Scientist: The surface in question runs along helices of a methyl-accepting chemotaxis protein from Thermanaerovibrio acidaminovorans, where nonpolar side chains lie among polar and charged ones.

The target sequence is: MSRIIFLSPAALIGVSYKRTYEDVYQDRIKGVKGIVDFTTGVLEHWNSQVEQGKISKEEEITSFVDTISRIADQTNLLALNAAIEAARAGEAGKGFAVVAEEVRKLAEESNQASRSIGNLIGSLRDKVDQAVGSIESAGRVLSDTARTSEGAMDRLERATQAVKRVIESSRTWRQCRRSSPPWRPRWRGRWST

The starting minibinder, 63 residues with two helices, is: SSEEIKELIEEAEEIIEEAREVIEEMSEDPDGPPPEDQPKLMKILQKEAKNLKAMTKALMLMA

Computed backbone of the complex, before any changes:
Amino acid sequence: MSRIIFLSPAALIGVSYKRTYEDVYQDRIKGVKGIVDFTTGVLEHWNSQVEQGKISKEEEITSFVDTISRIADQTNLLALNAAIEAARAGEAGKGFAVVAEEVRKLAEESNQASRSIGNLIGSLRDKVDQAVGSIESAGRVLSDTARTSEGAMDRLERATQAVKRVIESSRTWRQCRRSSPPWRPRWRGRWST
Amino acid sequence: SSEEIKELIEEAEEIIEEAREVIEEMSEDPDGPPPEDQPKLMKILQKEAKNLKAMTKALMLMA
Repeated sequence: MSRIIFLSPAALIGVSYKRTYEDVYQDRIKGVKGIVDFTTGVLEHWNSQVEQGKISKEEEITSFVDTISRIADQTNLLALNAAIEAARAGEAGKGFAVVAEEVRKLAEESNQASRSIGNLIGSLRDKVDQAVGSIESAGRVLSDTARTSEGAMDRLERATQAVKRVIESSRTWRQCRRSSPPWRPRWRGRWST
Repeated sequence: SSEEIKELIEEAEEIIEEAREVIEEMSEDPDGPPPEDQPKLMKILQKEAKNLKAMTKALMLMA
């Protein structure tokens, strides 16, 4: 794509025959270009990983969380009804009542675990949204060479910190599981197939 | 794996419906539940609890 041409032309043009001056200046340009290319490469790699179907995986996991929570709620209600029938049986139903209460507790534990997974996914989504916003802001600042030195560096640092937070959240997720791919949500992001 | 969770979900829904039918039979009897319905429902509920644990574990590993 484009070249980096947004240097101060007066500094370069005013020294039309100073080869040493140009060599030092070209080294600085090369350094800035290297940083921009690296940052762009990181952003493109991130976007590619998100599009490779991690959006689909989040929607699938969210769907499973909802379904498992519904099943846990239904199991909890069935266990309650079973406990009521055990009470109707009096002394003969005491062993049954113990099992019904055990099932009810397990259903509630499964519900809480599923909700915790859903909350974790929601928190990761929020962090990715923040990272995407910071990346977009940095991109706008990098495109504006007139204000570039302070604004661009600040926005780049914010984007870097946002990406680091996503990576760290993914590492925490990976420590609970073998796989932990990054994602890129949108406000109405595509998380389905 | 997502296929494992899908299978467990289908099984869980079948188990829930089976349990619902037995509970309805038990609640419709004004003289109290038939003796064989309590042990039958106990097995169904224990099977569902085991299935819920498996689904939750599989979801944690997938997430």

Colleague: All the structures and effects on binding here come from computation rather than measurement. The starting design cannot be placed reliably on the target.

Scientist: What comes of Ile5→Leu/Ala63→Glu, in the binder's first helix and at its tail?

Colleague: The result is a poorer predicted binder, so the start remains the running best. Neither design has a dependable pose, which leaves no contacts to explain the loss.

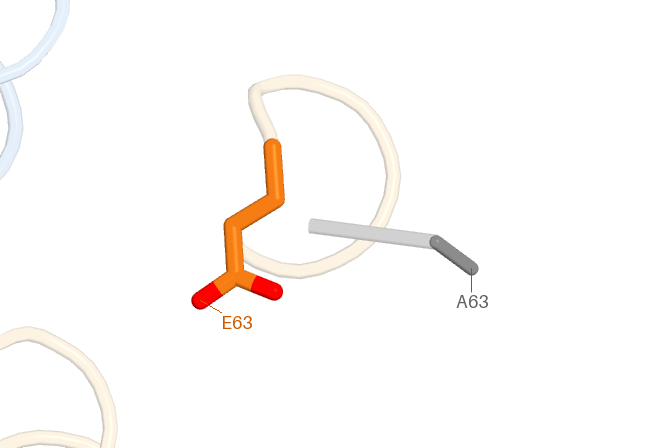
Ala63→Glu, with the old binder laid onto the new pose, shows the old side chain in gray and the new in orange; target residues, blue in close-ups, are too distant to draw here. The close-ups each come from a single predicted structure, whose polar contacts are dashed; some don't hold up in repeat predictions, and the text doesn't count them.

Scientist: And Asp29→Asn/Glu48→Leu, in the connecting loop and second helix?

Colleague: This is a large predicted gain, and both mutations carry forward. A definite pose emerges, with Leu48 against the target's Thr75 and Asn29 making a backbone hydrogen bond to its Arg88. Leucine plausibly avoids the cost of burying a charge, though this step does not separate the two mutations.

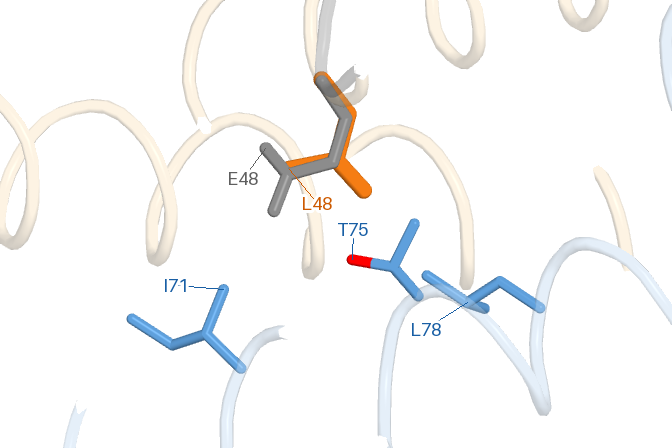
Glu48→Leu is shown with target Ile71, Thr75 and Leu78.

Scientist: How does Ser27→His/Thr56→Ile fare, with one mutation in each helix?

Colleague: It is superior by the score and becomes the running best. Thr56 only grazes the target, whereas Ile56 rests against its Ser110, Ala113 and Ser114, small residues that may leave room for a larger nonpolar group. His27, like serine, just brushes target Glu85 and Arg88. The gain comes despite binder Pro33 and Leu59 losing contact with target Glu85 and Phe64, respectively.

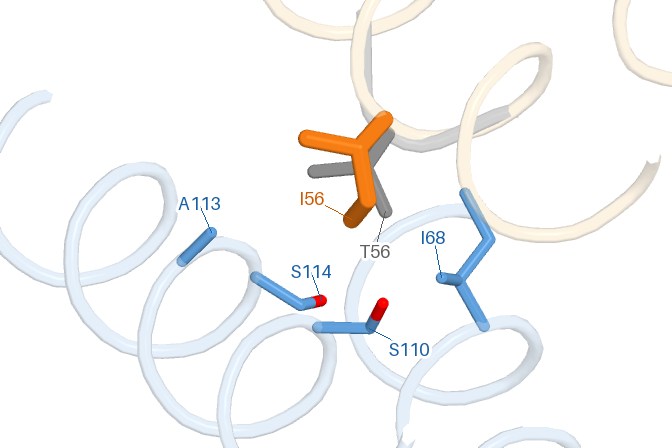
Thr56→Ile is shown with target Ile68, Ser110, Ala113 and Ser114.

Scientist: What about Leu41→Gln/Met55→Phe, both in the second helix?

Colleague: That is predicted to be strongly deleterious and is dropped. In the running best, Leu41 lies against target Phe96, and Met55 against target Ile68 and Ile71; the variant has no reliable placement. Glutamine may be too polar for the first patch, or a rigid ring may not fit where flexible methionine does.

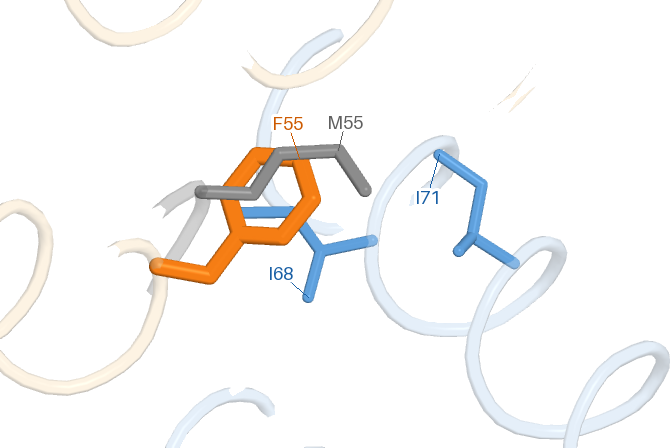
Met55→Phe appears beside target Ile68 and Ile71.

Scientist: Ser2→Arg/His27→Trp changes both ends of the first helix. What happens?

Colleague: It makes a much poorer predicted binder, so the running best stands. Ser2 hydrogen-bonds to target Glu60 and touches Phe64; Arg2 contacts both and forms a salt bridge with the glutamate. Trp27 gains a hydrogen bond to target Glu85, while binder Ile23 loses target Leu78. These contacts do not readily explain so large a loss.

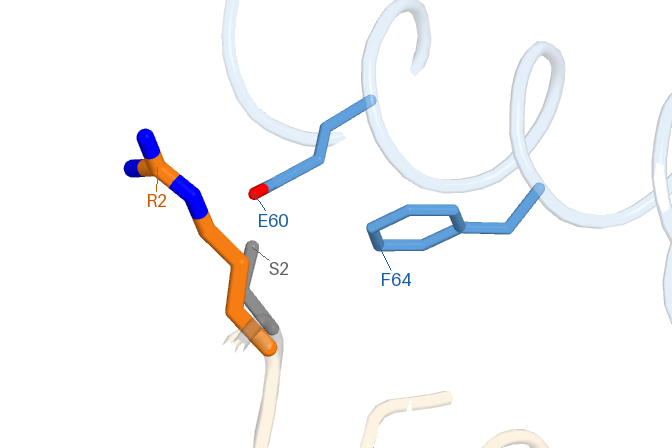
Ser2→Arg is drawn with target Glu60 and Phe64.

Scientist: And Ile5→Trp/Leu48→Asn?

Colleague: A large predicted loss, and neither is kept. Trp5 retains isoleucine's contact with target Phe64 and adds Ile68, while Asn48 trades packing against target Thr75 for a hydrogen bond. Binder Met26, Pro33 and Ile56 gain contacts, but Ser2 and Lys6 lose their hold around target Glu60 and Phe64. The bulky indole may displace the start of the helix, or position 48 may need a nonpolar side chain.

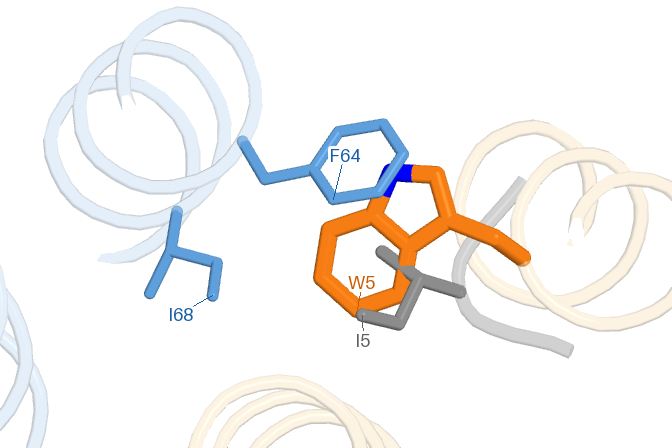
Ile5→Trp appears with target Phe64 and Ile68.

Scientist: What does Ser2→Met do alone?

Colleague: It is inferior by the score, so serine stays. Methionine lies along target Lys57, Glu60 and Phe64 but gives up the hydrogen bond to Glu60. A small polar residue seems to suit this helix end, which would also fit the arginine result.

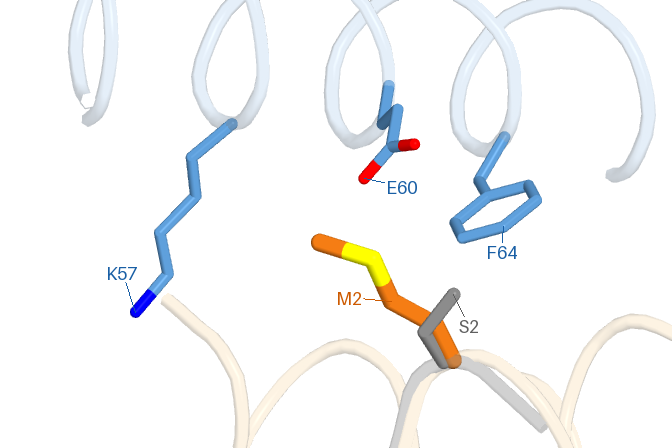
Ser2→Met is shown with target Lys57, Glu60 and Phe64.

Scientist: And Ala63→Val, at the opposite end of the chain?

Colleague: Valine is predicted to be beneficial and joins the running best. Alanine hardly reaches target Ile61, Ile117 and Ile121, whereas valine nestles against Ile61, Leu120 and Ile121. Its two extra carbons probably cover more of this hydrophobic patch.

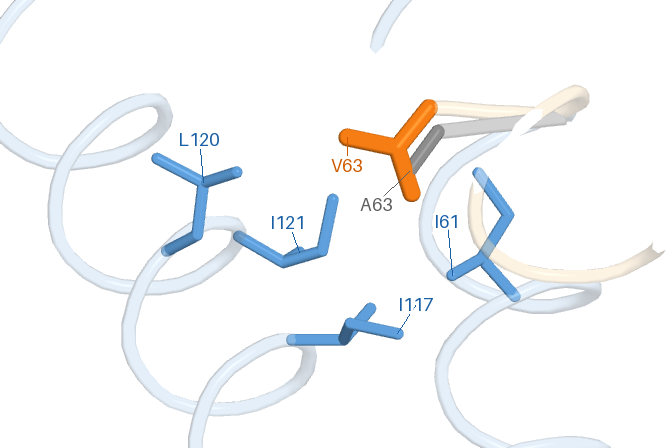
Ala63→Val is drawn with target Ile61, Ile117, Leu120 and Ile121.

Scientist: What follows from Met55→Ile/Ile56→Leu, neighbors in the second helix?

Colleague: The variant is far inferior by the score and is set aside. Position 55 keeps target Ile68 but loses Ile71, and position 56 keeps target Ser110 but loses Ala113 and Ser114. Binder Gln46, Leu52 and Val63 also shed contacts. Both replacements are still hydrophobic, so shape appears to matter at one or both positions.

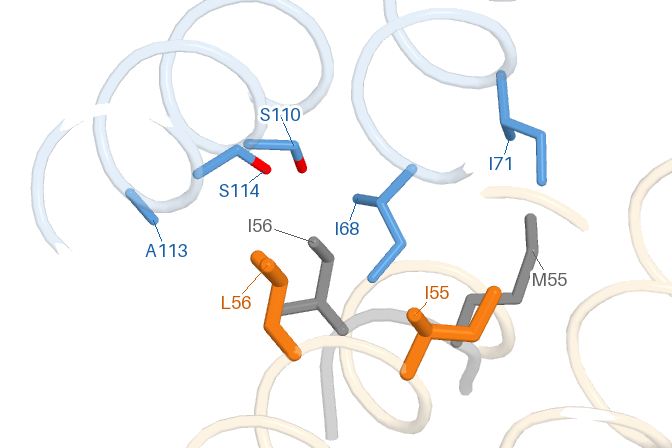
Met55→Ile/Ile56→Leu appears with target Ile68, Ile71, Ser110, Ala113 and Ser114.

Scientist: How about Ala12→Leu/Leu45→Asp, one in each helix?

Colleague: This step brings a large predicted loss and is discarded. Ala12 sits against target Ile71 and Leu45 against target Val103 in the running best, but the variant's pose is uncertain. Leucine may crowd a space sized for alanine, and aspartate would put a charge against a nonpolar surface.

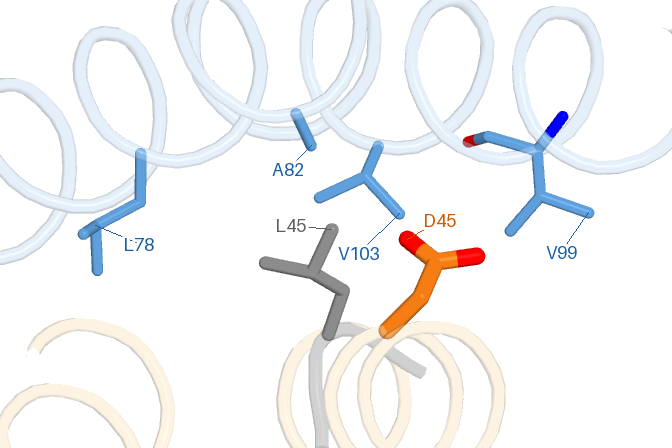
Leu45→Asp, with the variant laid onto the earlier design's pose, is shown with target Leu78, Ala82, Val99 and Val103.

Scientist: And Ile9→Val/Gln38→Arg/Leu59→Phe, spread over both helices?

Colleague: Together they give a poorer predicted binder, and none is retained. The shorter Val9 keeps target Thr67 but loses Phe64 and Ile71. Arg38 adds target Ala89 to Phe96, and Phe59 adds target Ile61 and Phe64 to Val65, Ile68 and Ile117. Elsewhere, binder Val63 gains a contact, while Gln46, Leu52 and Ile56 lose some. The added bulk may not make up for the lost fit.

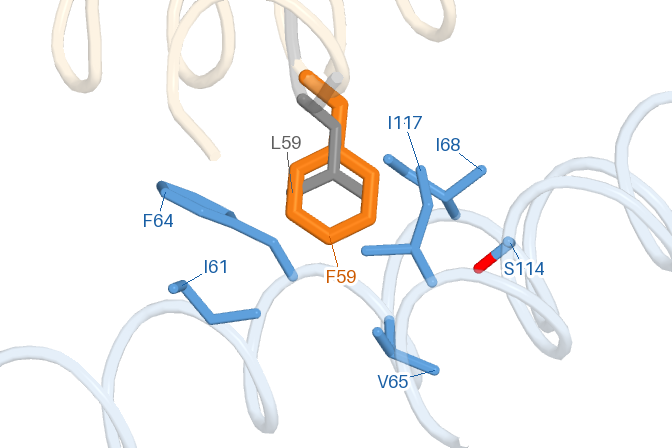
Leu59→Phe is drawn with target Ile61, Phe64, Val65, Ile68, Ser114 and Ile117.

Scientist: What of Glu13→Leu/Ile23→Ser/Met42→Ala, two in the first helix and one in the second?

Colleague: That is a better predicted binder, and all three carry forward. Leu13 gives up glutamate's salt bridge with target Arg70. Ser23 only skims target Asn81, where isoleucine meets both Leu78 and Asn81, and Ala42 keeps methionine's contacts with target Phe96 and Val99. Meanwhile, binder Met26 reaches target Phe96, Leu45 reaches target Leu78, and His27 makes a backbone hydrogen bond to target Arg88, although Leu41 and Val63 lose target Ala82 and Ile61, respectively. Smaller side chains may let their neighbors settle closer, but no single mutation can be credited.

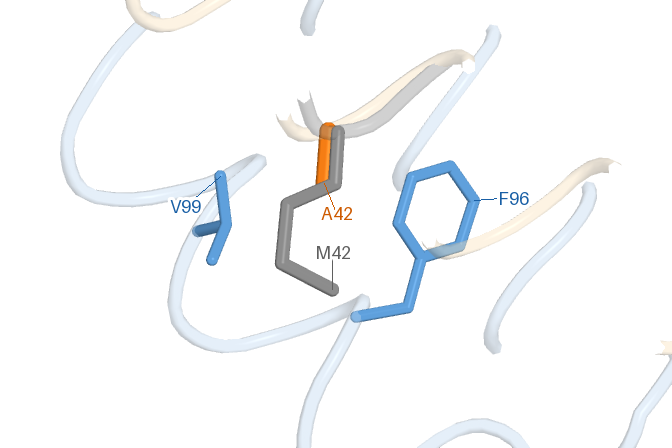
Met42→Ala appears beside target Phe96 and Val99.

Scientist: How does Ile5→Met/Lys6→Arg/Asn29→Asp compare, in the first helix and loop?

Colleague: It is predicted to be about neutral, so the running best holds. Positions 5 and 6 keep target Phe64, with Met5 adding target Ile68 and Arg6 a salt bridge to target Glu60. Binder Ile56 loses that same Ile68, perhaps offsetting the additions. Asp29 preserves the backbone bond to target Arg88, hinting that Leu48 matters more than Asn29 in their earlier joint gain.

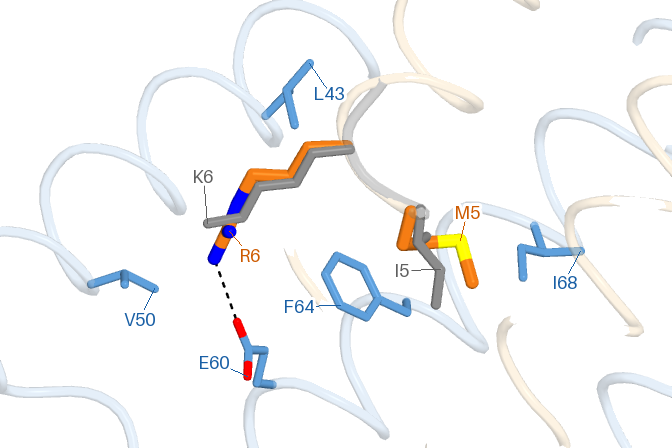
Ile5→Met/Lys6→Arg, with the old binder laid onto the new pose, is shown with target residues including Glu60, Phe64 and Ile68.

Scientist: And Leu52→Phe/Leu59→Ile, along the second helix?

Colleague: The pair is predicted to be strongly deleterious, and both leucines stay. Leu52 fits among target Ala72, Thr75, Ala107 and Ser110, and Leu59 against target Val65, Ile68 and Ile117. The variant cannot be positioned with confidence. A ring may overfill the first site, or isoleucine's branching near the backbone may suit the second poorly.

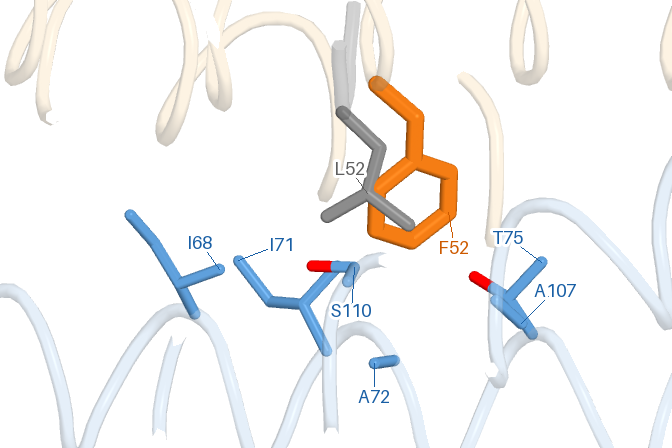
Leu52→Phe is drawn with target Ile68, Ile71, Ala72, Thr75, Ala107 and Ser110.

Scientist: What does His27→Gln/Gln46→Trp do, with a change in each helix?

Colleague: It is roughly level by the score and is not adopted. His27 by now contacts target Glu85 and hydrogen-bonds to it, besides its backbone bond to target Arg88; glutamine only brushes these and Asn81. Trp46 exchanges target Val99 for Glu102 and Leu106, and binder Leu52 gains target Ile71. The gains and losses may cancel.

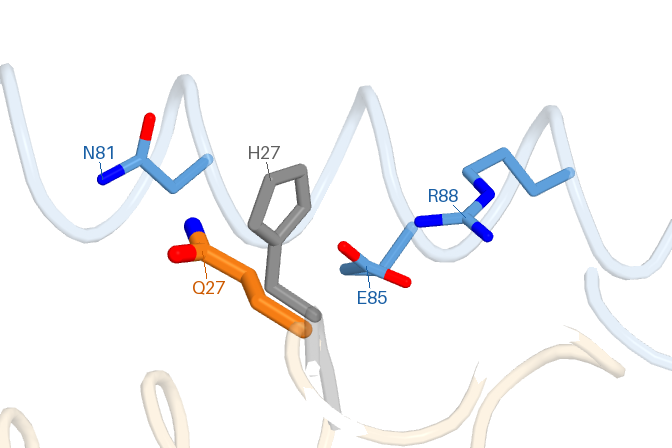
His27→Gln appears with target Asn81, Glu85 and Arg88.

Scientist: Which design is best overall?

Colleague: The one carrying Glu13→Leu/Ile23→Ser/Ser27→His/Asp29→Asn/Met42→Ala/Glu48→Leu/Thr56→Ile/Ala63→Val. It is a far better predicted binder than the start, with a confidently modelled interface.

Its sequence is: SSEEIKELIEEALEIIEEAREVSEEMHENPDGPPPEDQPKLAKILQKLAKNLKAMIKALMLMV

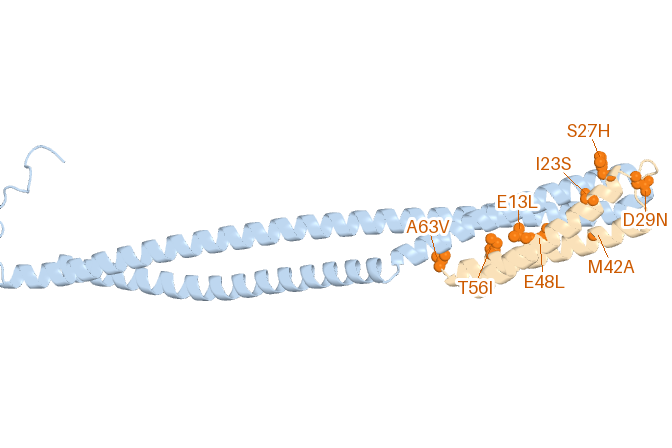
The whole final complex shows the target in pale blue and the binder in pale orange, with side chains that differ from the start as orange spheres.

Scientist: So what does this target want from a binder?

Colleague: The predictions favor a long, closely fitted nonpolar face. On the binder's second helix, that means Leu41 and Ala42 at target Phe96, Leu45 at target Leu78 and Val103, Leu48 at target Thr75, and Leu52 between target Ala72 and Ala107. Further along, they favor flexible Met55 over target Ile68 and Ile71, branched Ile56 by target Ala113, Leu59 at target Ile117, and Val63 at target Ile121. The first helix adds Ile5, Ile9, Ala12 and Ile16 along target Phe64, Ile71 and Leu78. Polar contacts sit at that helix's ends, with small Ser2 at target Glu60 and His27 and Asn29 around target Glu85 and Arg88.

The predictions argue against polar or charged residues at binder positions 41, 45 and 48, rings at 52 and 55, altered branching at 55, 56 and 59, and long side chains at 2, though most of these warnings rest on combined mutations. They favor side chains that fit this surface over those that simply touch more of it.